The target was the hydrogenase maturation peptidase HycI from unclassified Candidatus Latescibacteria, or possibly one domain of it.

Target sequence: MKFIRQVGLKMLEEVSGLLKKRLKGKRFGLIGVGNSFRMDDGAGPRLIELLAGKVSFPLVDASEVPENYSSWIIKKALDVVIFVDAVGFDGEPGEVRFIPIDDLMVSASSTHRLSLHFMIKYMKQQWSGEAILIGIQPARTDLENELSPAVGESVKRLAKIFIEIDSRVQ

Starting minibinder sequence: SLEEEAREIYEEMWRVMYPRFKKFEKLVELLDESEKNGTPVDKEEIDKLLEEAEELYEKYKKLYEKWKKVKEKIKKEKEKEEN

The two are predicted to dock like this:
């Protein structure tokens, strides 16, 4: 257990460092994607909930309809949009990674991932910014409101990372 | 029973979400075909499919609210039986 947590901490530190580098001097916003009614599939929306009122950059809880927010991204003049979603990449539960957008087609276990893939491809035809996907490896996605312990911990740590980024990038 | 009602609503939620998934499969195909063929995207067809997907999602949300109410009733009945 200690070694798994230590590896997870190093991975989140790498995510934090890469985010700070890629967001420096940029207009960015954060969009949580997922189904809050299906345990770990609610990780994105939960992150938005934890950040509400605590950061100065734009936040959206898109639920399962990220495709409805293309004009919001363009209207906000964002250089970078960051999506957070529960994505199975054969990692340990709660593991966090940057996910290549093209890999969303492979993980078609949820309808919102396919809609996110469409939205990003379609939006890029008229928007020149960068889309970043942060995936959190789910443990469970039953119909229930609670996150698993591992995913819940990762969401809390990501929230702290974004609060820190907000304080430095201002 | 309330459990049977919840199960029936959950099955209906799936019957709505599957067609929505198929619409997004088609939407991705349209983008891929446009790119491969070097032809403009058919914006009217995309907008129509997106509207249809939105209608299905609205139906899903209504079914979820019904399911949630039934699940709350089940929870309250179990709490009364335990007391």
């Amino acid at each position: 257990m200690k070694f798994i947590r230590q590896v997870g901490l190093k991975m989140l530190e790498e995510v934090s460092g890469l985010l700070k580098k890629r967001l420096k001097g940029k207009r960015f916003g954060l969009i949580g994607v997922g189904n809050s009614f299906r345990m770990d599939d609610g990780a994105g929306p939960r992150l938005i909930e934890l950040l509400a009122g605590k950061v100065s950059f734009p936040l959206v809880d898109a639920s399962e309809v990220p495709e409805n927010y293309s004009s919001w991204i363009i209207k906000k003049a964002l250089d970078v949009v960051i999506f957070v979603d529960a994505v199975g990449f054969d990692g340990e539960p709660g593991e966090v990674r940057f996910i290549p957008i093209d890999d969303l087609m492979v993980s078609a276990s949820s309808t919102h991932r396919l809609s996110l893939h469409f939205m990003i491809k379609y939006m890029k035809q008229q928007w020149s910014g960068e889309a970043i996907l942060i995936g959190i490896q789910p443990a469970r996605t039953d119909l229930e409101n609670e996150l698993s312990p591992a995913v819940g911990e990762s969401v809390k740590r990501l929230a702290k990372i974004f609060i820190e980024i907000d304080s430095r990038v201002q | 029973s309330l459990e049977e009602e919840a199960r029936e609503i959950y099955e209906e939620m799936w019957r709505v979400m599957y067609p929505r998934f198929k619409k997004f499969e088609k939407l991705v195909e349209l983008l891929d075909e446009s790119e491969k063929n070097g032809t403009p995207v058919d914006k009217e067809e995309i907008d129509k499919l997106l509207e249809e997907a939105e209608e299905l999602y609205e139906k899903y949300k209504k079914l979820y609210e019904k399911w949630k109410k039934v699940k709350e009733k089940i929870k309250k009945e179990k709490e009364k039986e335990e007391n």

All structures were computed models, and all binding outcomes were predictions rather than measurements.

The first variant changed the binder from R to E at position 20 and L to Y at position 50. With these replacements, predicted affinity fell sharply. In the binder's first helix, R20 had formed a salt bridge with target E67 and a hydrogen bond to the backbone of target E64, while L50, in the second helix, lay against target F118. The variant could not be placed reliably on the target. Charge reversal beside acidic residues was a plausible cause, although the bulkier tyrosine may have contributed.

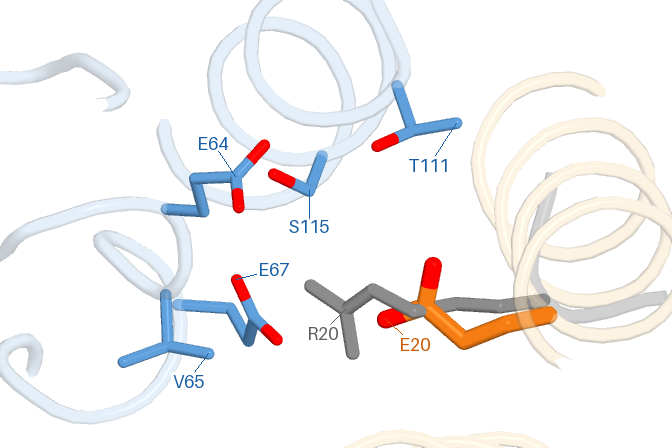
R to E at position 20, overlaid on the earlier pose near target E64 and E67, with the old side chain gray, the new one orange and target residues blue. Throughout, dashed lines are the polar contacts of just the one model drawn; only those that persist from model to model count as bonds in the text.

Relative to the starting design, W to N at position 14 and F to H at position 21 made the predicted interaction stronger. Position 14, in the first helix, had no persistent target contact in either form. F21 had rested on target T111 and L114, whereas the smaller, more polar histidine retained only L114. These contacts did not explain the gain. The variant became the current lead.

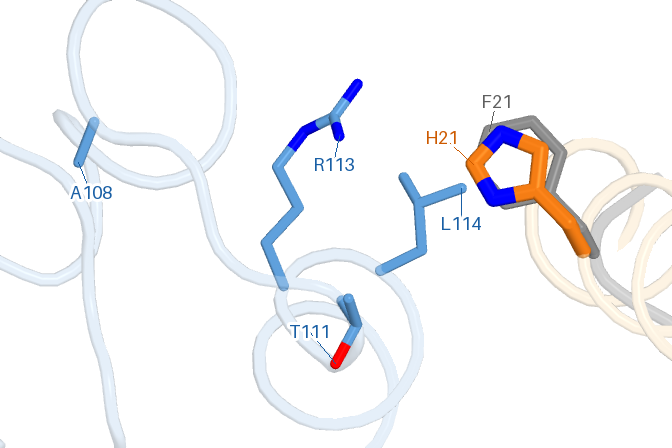
F to H at position 21, beside target T111 and L114.

Computational assessment of R to H at position 20 and L to D at position 31 placed the variant far below the current lead. No dependable binding geometry emerged. Histidine is shorter than arginine and mostly neutral, making it a poor partner for target E67. Further along the first helix, L31 had nestled against target F118, K121 and Y122, where a charged aspartate would probably be costly to bury.

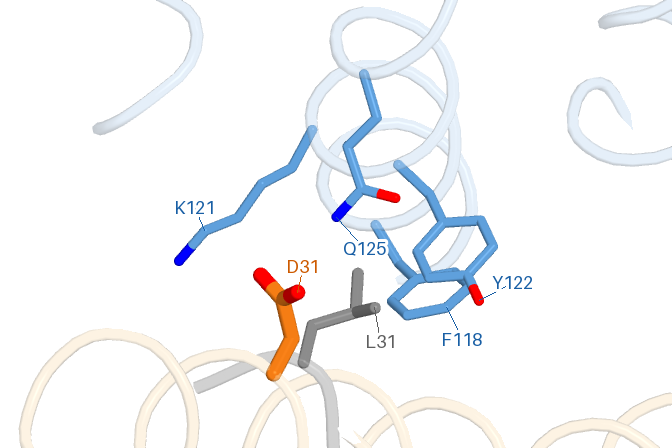
L to D at position 31, with target F118, K121 and Y122.

With M to A at position 13 and V to K at position 41, predicted affinity fell. Binder residue 13 exchanged its contact with target L143 for one with F37. In the binder's loop, valine had only grazed target Y122 and Q125, whereas lysine hydrogen-bonded to Q125. Binder H21 also gained a hydrogen bond to target T111, but R20 lost its bond to the target backbone, and I46 and Y57 lost packing against target F118 and E64, respectively. Those losses may have outweighed the gains.

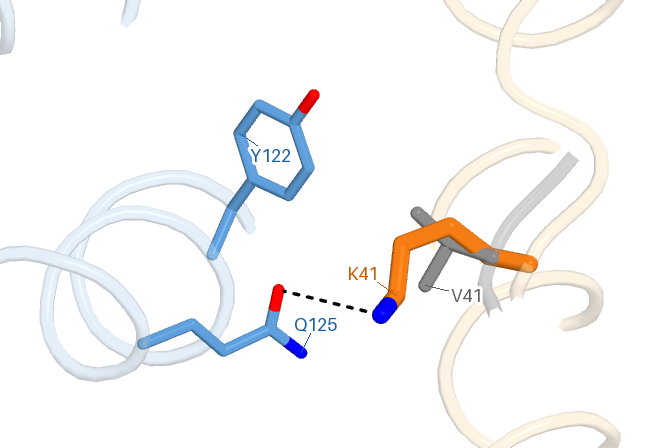
V to K at position 41, near target Y122 and Q125.

Relative to the current lead, F to L at position 24 and L to Y at position 27 made the modeled interaction much weaker. Binder F24 had sat among target E67, L114, S115 and F118, and L27 had touched F118 from the next helical turn. The variant's placement was uncertain. Leucine may have underfilled the space left by the ring, or tyrosine may have crowded its neighbors.

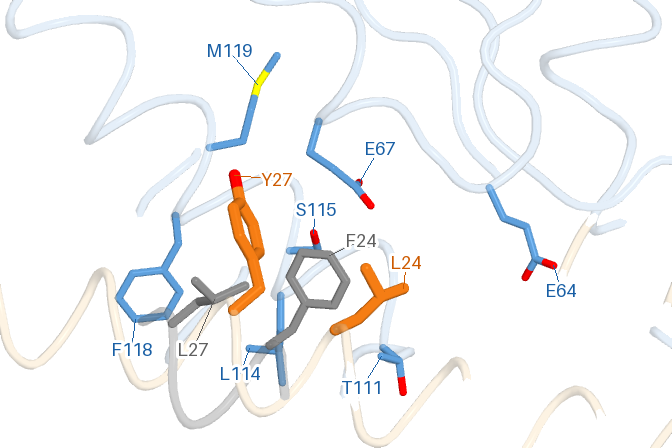
F to L at position 24 and L to Y at position 27, with target E67, L114, S115 and F118.

The next variant carried K to W at position 43, I to V at position 46, L to M at position 50 and E to T at position 54, all in the second helix. Its predicted binding ranked below that of the current lead. Tryptophan packed against target Y122 and Q125, where lysine had made little contact, and methionine reached target E67 as well as F118. Threonine, like glutamate, only brushed target N68. The shorter valine kept target F118 but lost Y122, and binder M13 lost target L143. These losses offered a possible explanation, although no replacement was isolated.

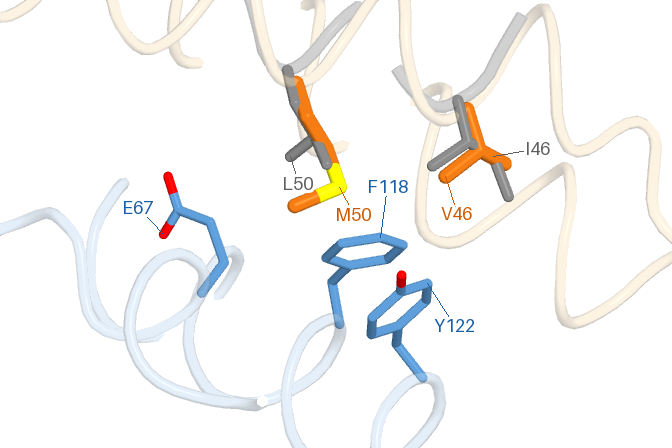
L to M at position 50 and I to V at position 46, with target E67, F118 and Y122.

With R to S at position 20, E to D at position 25, E to K at position 35 and E to M at position 54, predicted affinity dropped steeply. Modeling did not settle on a convincing complex. The replacements removed the binder's salt-bridge partners for target E67 (R20) and K121 (E35), and set a lysine near K121, all of which probably worsened the charge match. Binder E25 had lain against target L114, while E54 had contributed little contact.

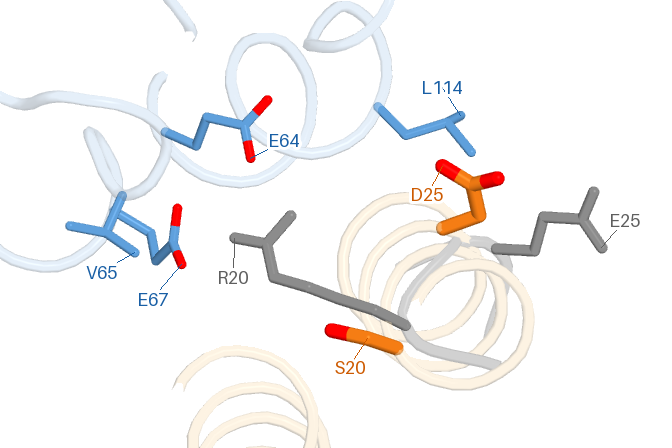
R to S at position 20 and E to D at position 25, overlaid on the earlier pose near target E64, E67 and L114.

Relative to the current lead, Y to Q at position 64 and W to Y at position 67 strengthened the predicted interaction. Both lay late in the second helix, facing target loops. Glutamine preserved packing against target F37 and hydrogen-bonded to target N35 in place of N145, while tyrosine touched target L143 more lightly than tryptophan had. Binder E54 gained a hydrogen bond to target N68 and K68 gained contact with target F37, although M13 lost target L143. Smaller side chains may have let the helix seat better. Both replacements were carried forward.

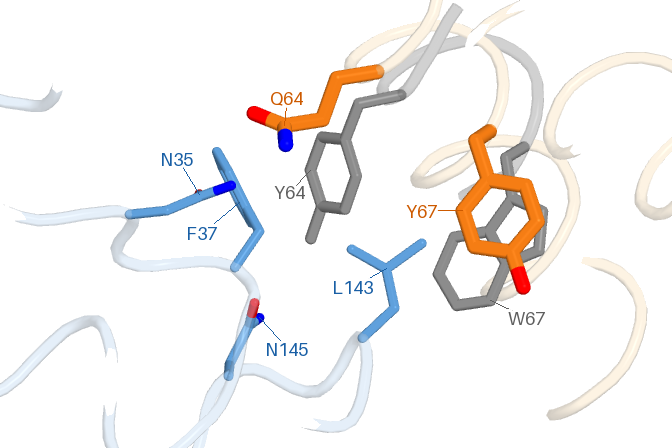
Y to Q at position 64 and W to Y at position 67, with target N35, F37, L143 and N145.

Assessment of F to Q at position 24 and L to Q at position 27 put predicted binding far below that of the current lead. Binder Q24 hydrogen-bonded to target E67 and S115 and still touched L114, but no longer reached F118. Q27 stayed against target F118, while binder I46 lost target Y122. The new hydrogen bonds apparently could not compensate for putting polar amides into a largely hydrophobic patch.

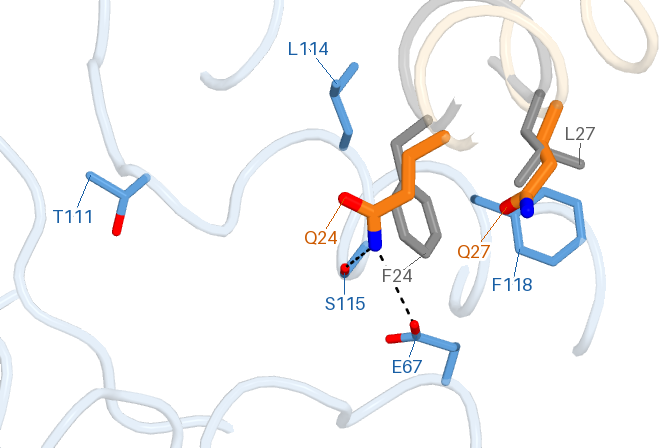
F to Q at position 24 and L to Q at position 27, with target E67, L114, S115 and F118.

With V to L at position 28 and E to Q at position 54, predicted affinity rose. Leucine, in the first helix, contacted target H117 and F118 as valine had, and may have filled the space more fully. Glutamine kept the hydrogen bond to target N68 while removing a negative charge that had lain near target E67 in the starting design. Binder M17 also gained packing against target T111. The two effects could not be separated, and this variant became the current lead.

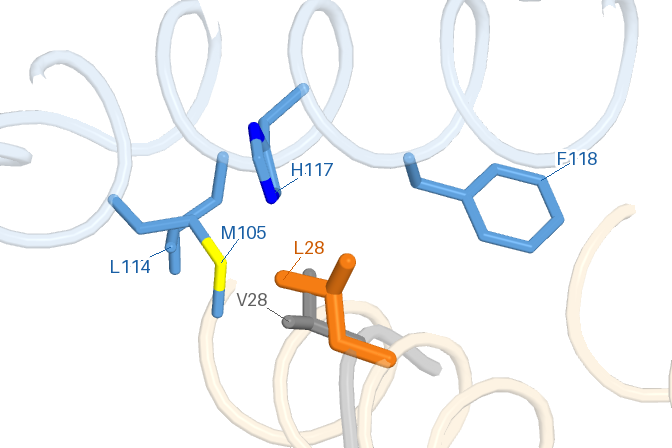
V to L at position 28, with target M105, L114, H117 and F118.

Relative to the current lead, R to V at position 20, L to V at position 28, K to L at position 43 and L to V at position 50 greatly weakened the predicted interaction. No reliable complex was obtained. Valine could not reproduce the polar bonds of binder R20, and it shortened both leucines that had faced target F118. Earlier leads had tolerated V28, and K43 had scarcely reached target Y122, so positions 20 and 50 were the likelier causes.

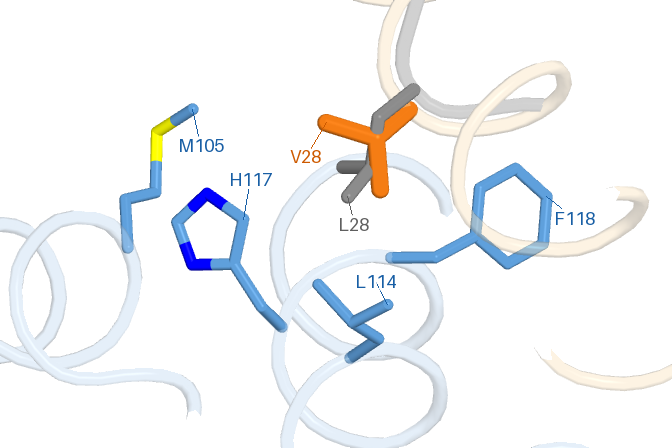
L to V at position 28, overlaid on the earlier pose near target H117 and F118.

Assessment of F to Y at position 24 and E to L at position 25 placed predicted binding below that of the current lead. Tyrosine hydrogen-bonded to target E67 and added contact with T111, but lost F118. Leucine packed more closely on target L114 than glutamate had. As with glutamine at position 24, a polar bond came at the expense of target F118, suggesting that this aromatic contact mattered more.

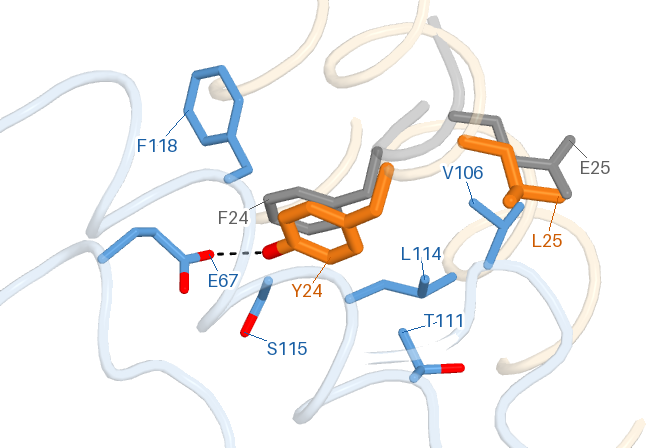
F to Y at position 24 and E to L at position 25, with target E67, T111, L114 and F118.

With K to H at position 43 and E to A at position 51, predicted affinity stayed about where it was. Histidine packed against target Y122 and hydrogen-bonded to it, improving on the glancing contact of lysine. Position 51 had no lasting target contact in either form. Binder Q64 lost its hydrogen bond to target N35, possibly offsetting the gain, and the current lead was retained.

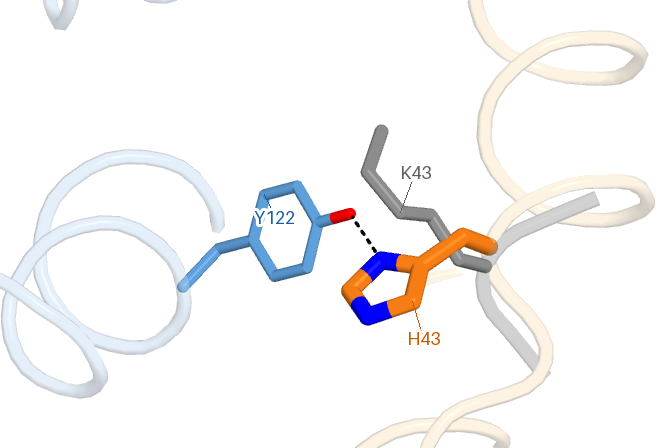
K to H at position 43, beside target Y122.

Relative to the current lead, R to M at position 20 and L to I at position 50 made the predicted interaction far weaker. The binding mode was again unresolved. Methionine offered much of arginine's length without its charge or hydrogen-bond donors, suggesting that reach alone was insufficient near target E64 and E67. The branching of isoleucine may also have disturbed packing against target F118.

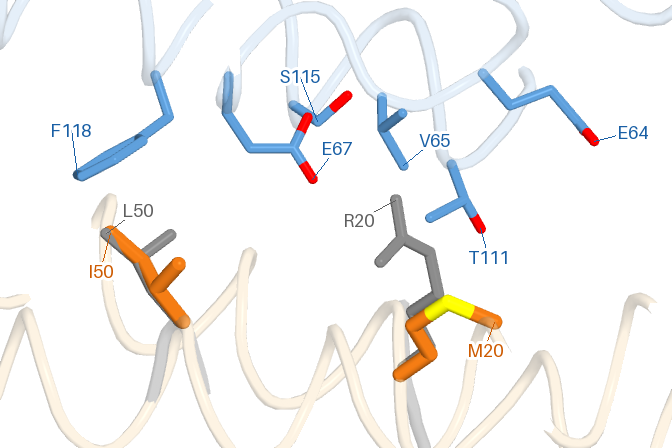
R to M at position 20 and L to I at position 50, overlaid on the earlier pose near target E64, E67 and F118.

The next variant combined M to D at position 17, V to I at position 41, K to H at position 43 and K to L at position 68. Its predicted binding ranked above that of the current lead. Aspartate turned a packing contact with target T111 into a hydrogen bond, well suited to the threonine hydroxyl. The longer isoleucine settled against target Q125, histidine again bonded to target Y122, and leucine offered target F37 a nonpolar partner in place of lysine. H43 had brought no net gain in its earlier pairing, so the improvement probably involved the other replacements. All four were carried forward.

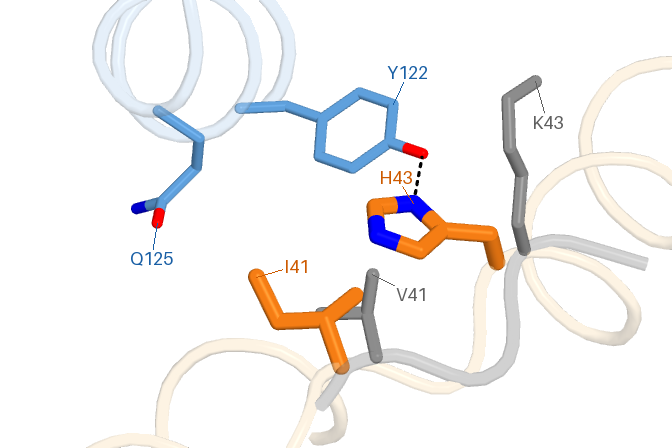
V to I at position 41 and K to H at position 43, with target Y122 and Q125.

With Y to R at position 10, R to E at position 20, L to F at position 28 and I to V at position 41, predicted affinity fell sharply. Binder Y10 had hydrogen-bonded to target R38 and packed on R38 and L143, whereas arginine, which would tend to repel R38, held neither. E20 kept contact with target T111 but lost the bonds to E64 and E67, and valine loosened the contact with target Q125. Phenylalanine retained target H117 and F118 and traded M105 for V106 and L114. Neither this packing nor a salt bridge from binder E35 to target K121 appeared to make up for the lost polar bonds.

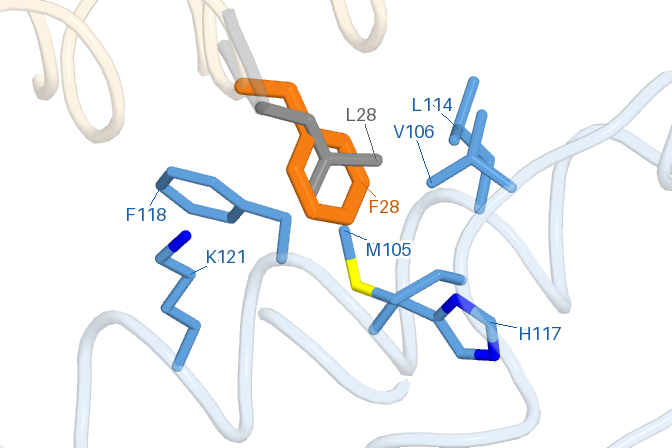
L to F at position 28, with target M105, V106, L114, H117 and F118.

The best design overall was the variant that introduced D17, I41, H43 and L68, while inheriting N14, H21, L28, Q54, Q64 and Y67. It was predicted to bind far better than the starting design, and its interface was modeled with confidence.

Final sequence: SLEEEAREIYEEMNRVDYPRHKKFEKLLELLDESEKNGTPIDHEEIDKLLEEAQELYEKYKKLQEKYLKVKEKIKKEKEKEEN

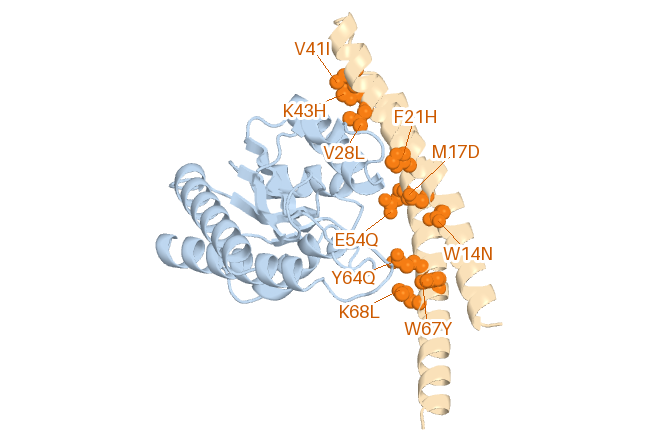
The final complex, with the target pale blue, the binder pale orange and side chains that differ from the start shown as orange spheres.

Overall, the predictions favored a hydrophobic cluster around target F118, formed by binder F24, L27, L28, L31, I46 and L50, with R20 beside it engaging target E67 and the E64 backbone. Every variant lacking R20 or F24 ranked lower, although each also carried other replacements. Around this core, the favored design placed polar side chains at positions 17 and 21 for target T111, at 43 for Y122, at 54 for N68 and at 64 for N35. It also matched binder D32 with target K121, Y10 with target R38, and the nonpolar I41 and L68 with target Q125 and F37, respectively. The predictions argued against removing the positive charge at position 20, introducing polar or shorter side chains into the cluster, and accepting new hydrogen bonds at the cost of packing against target F118.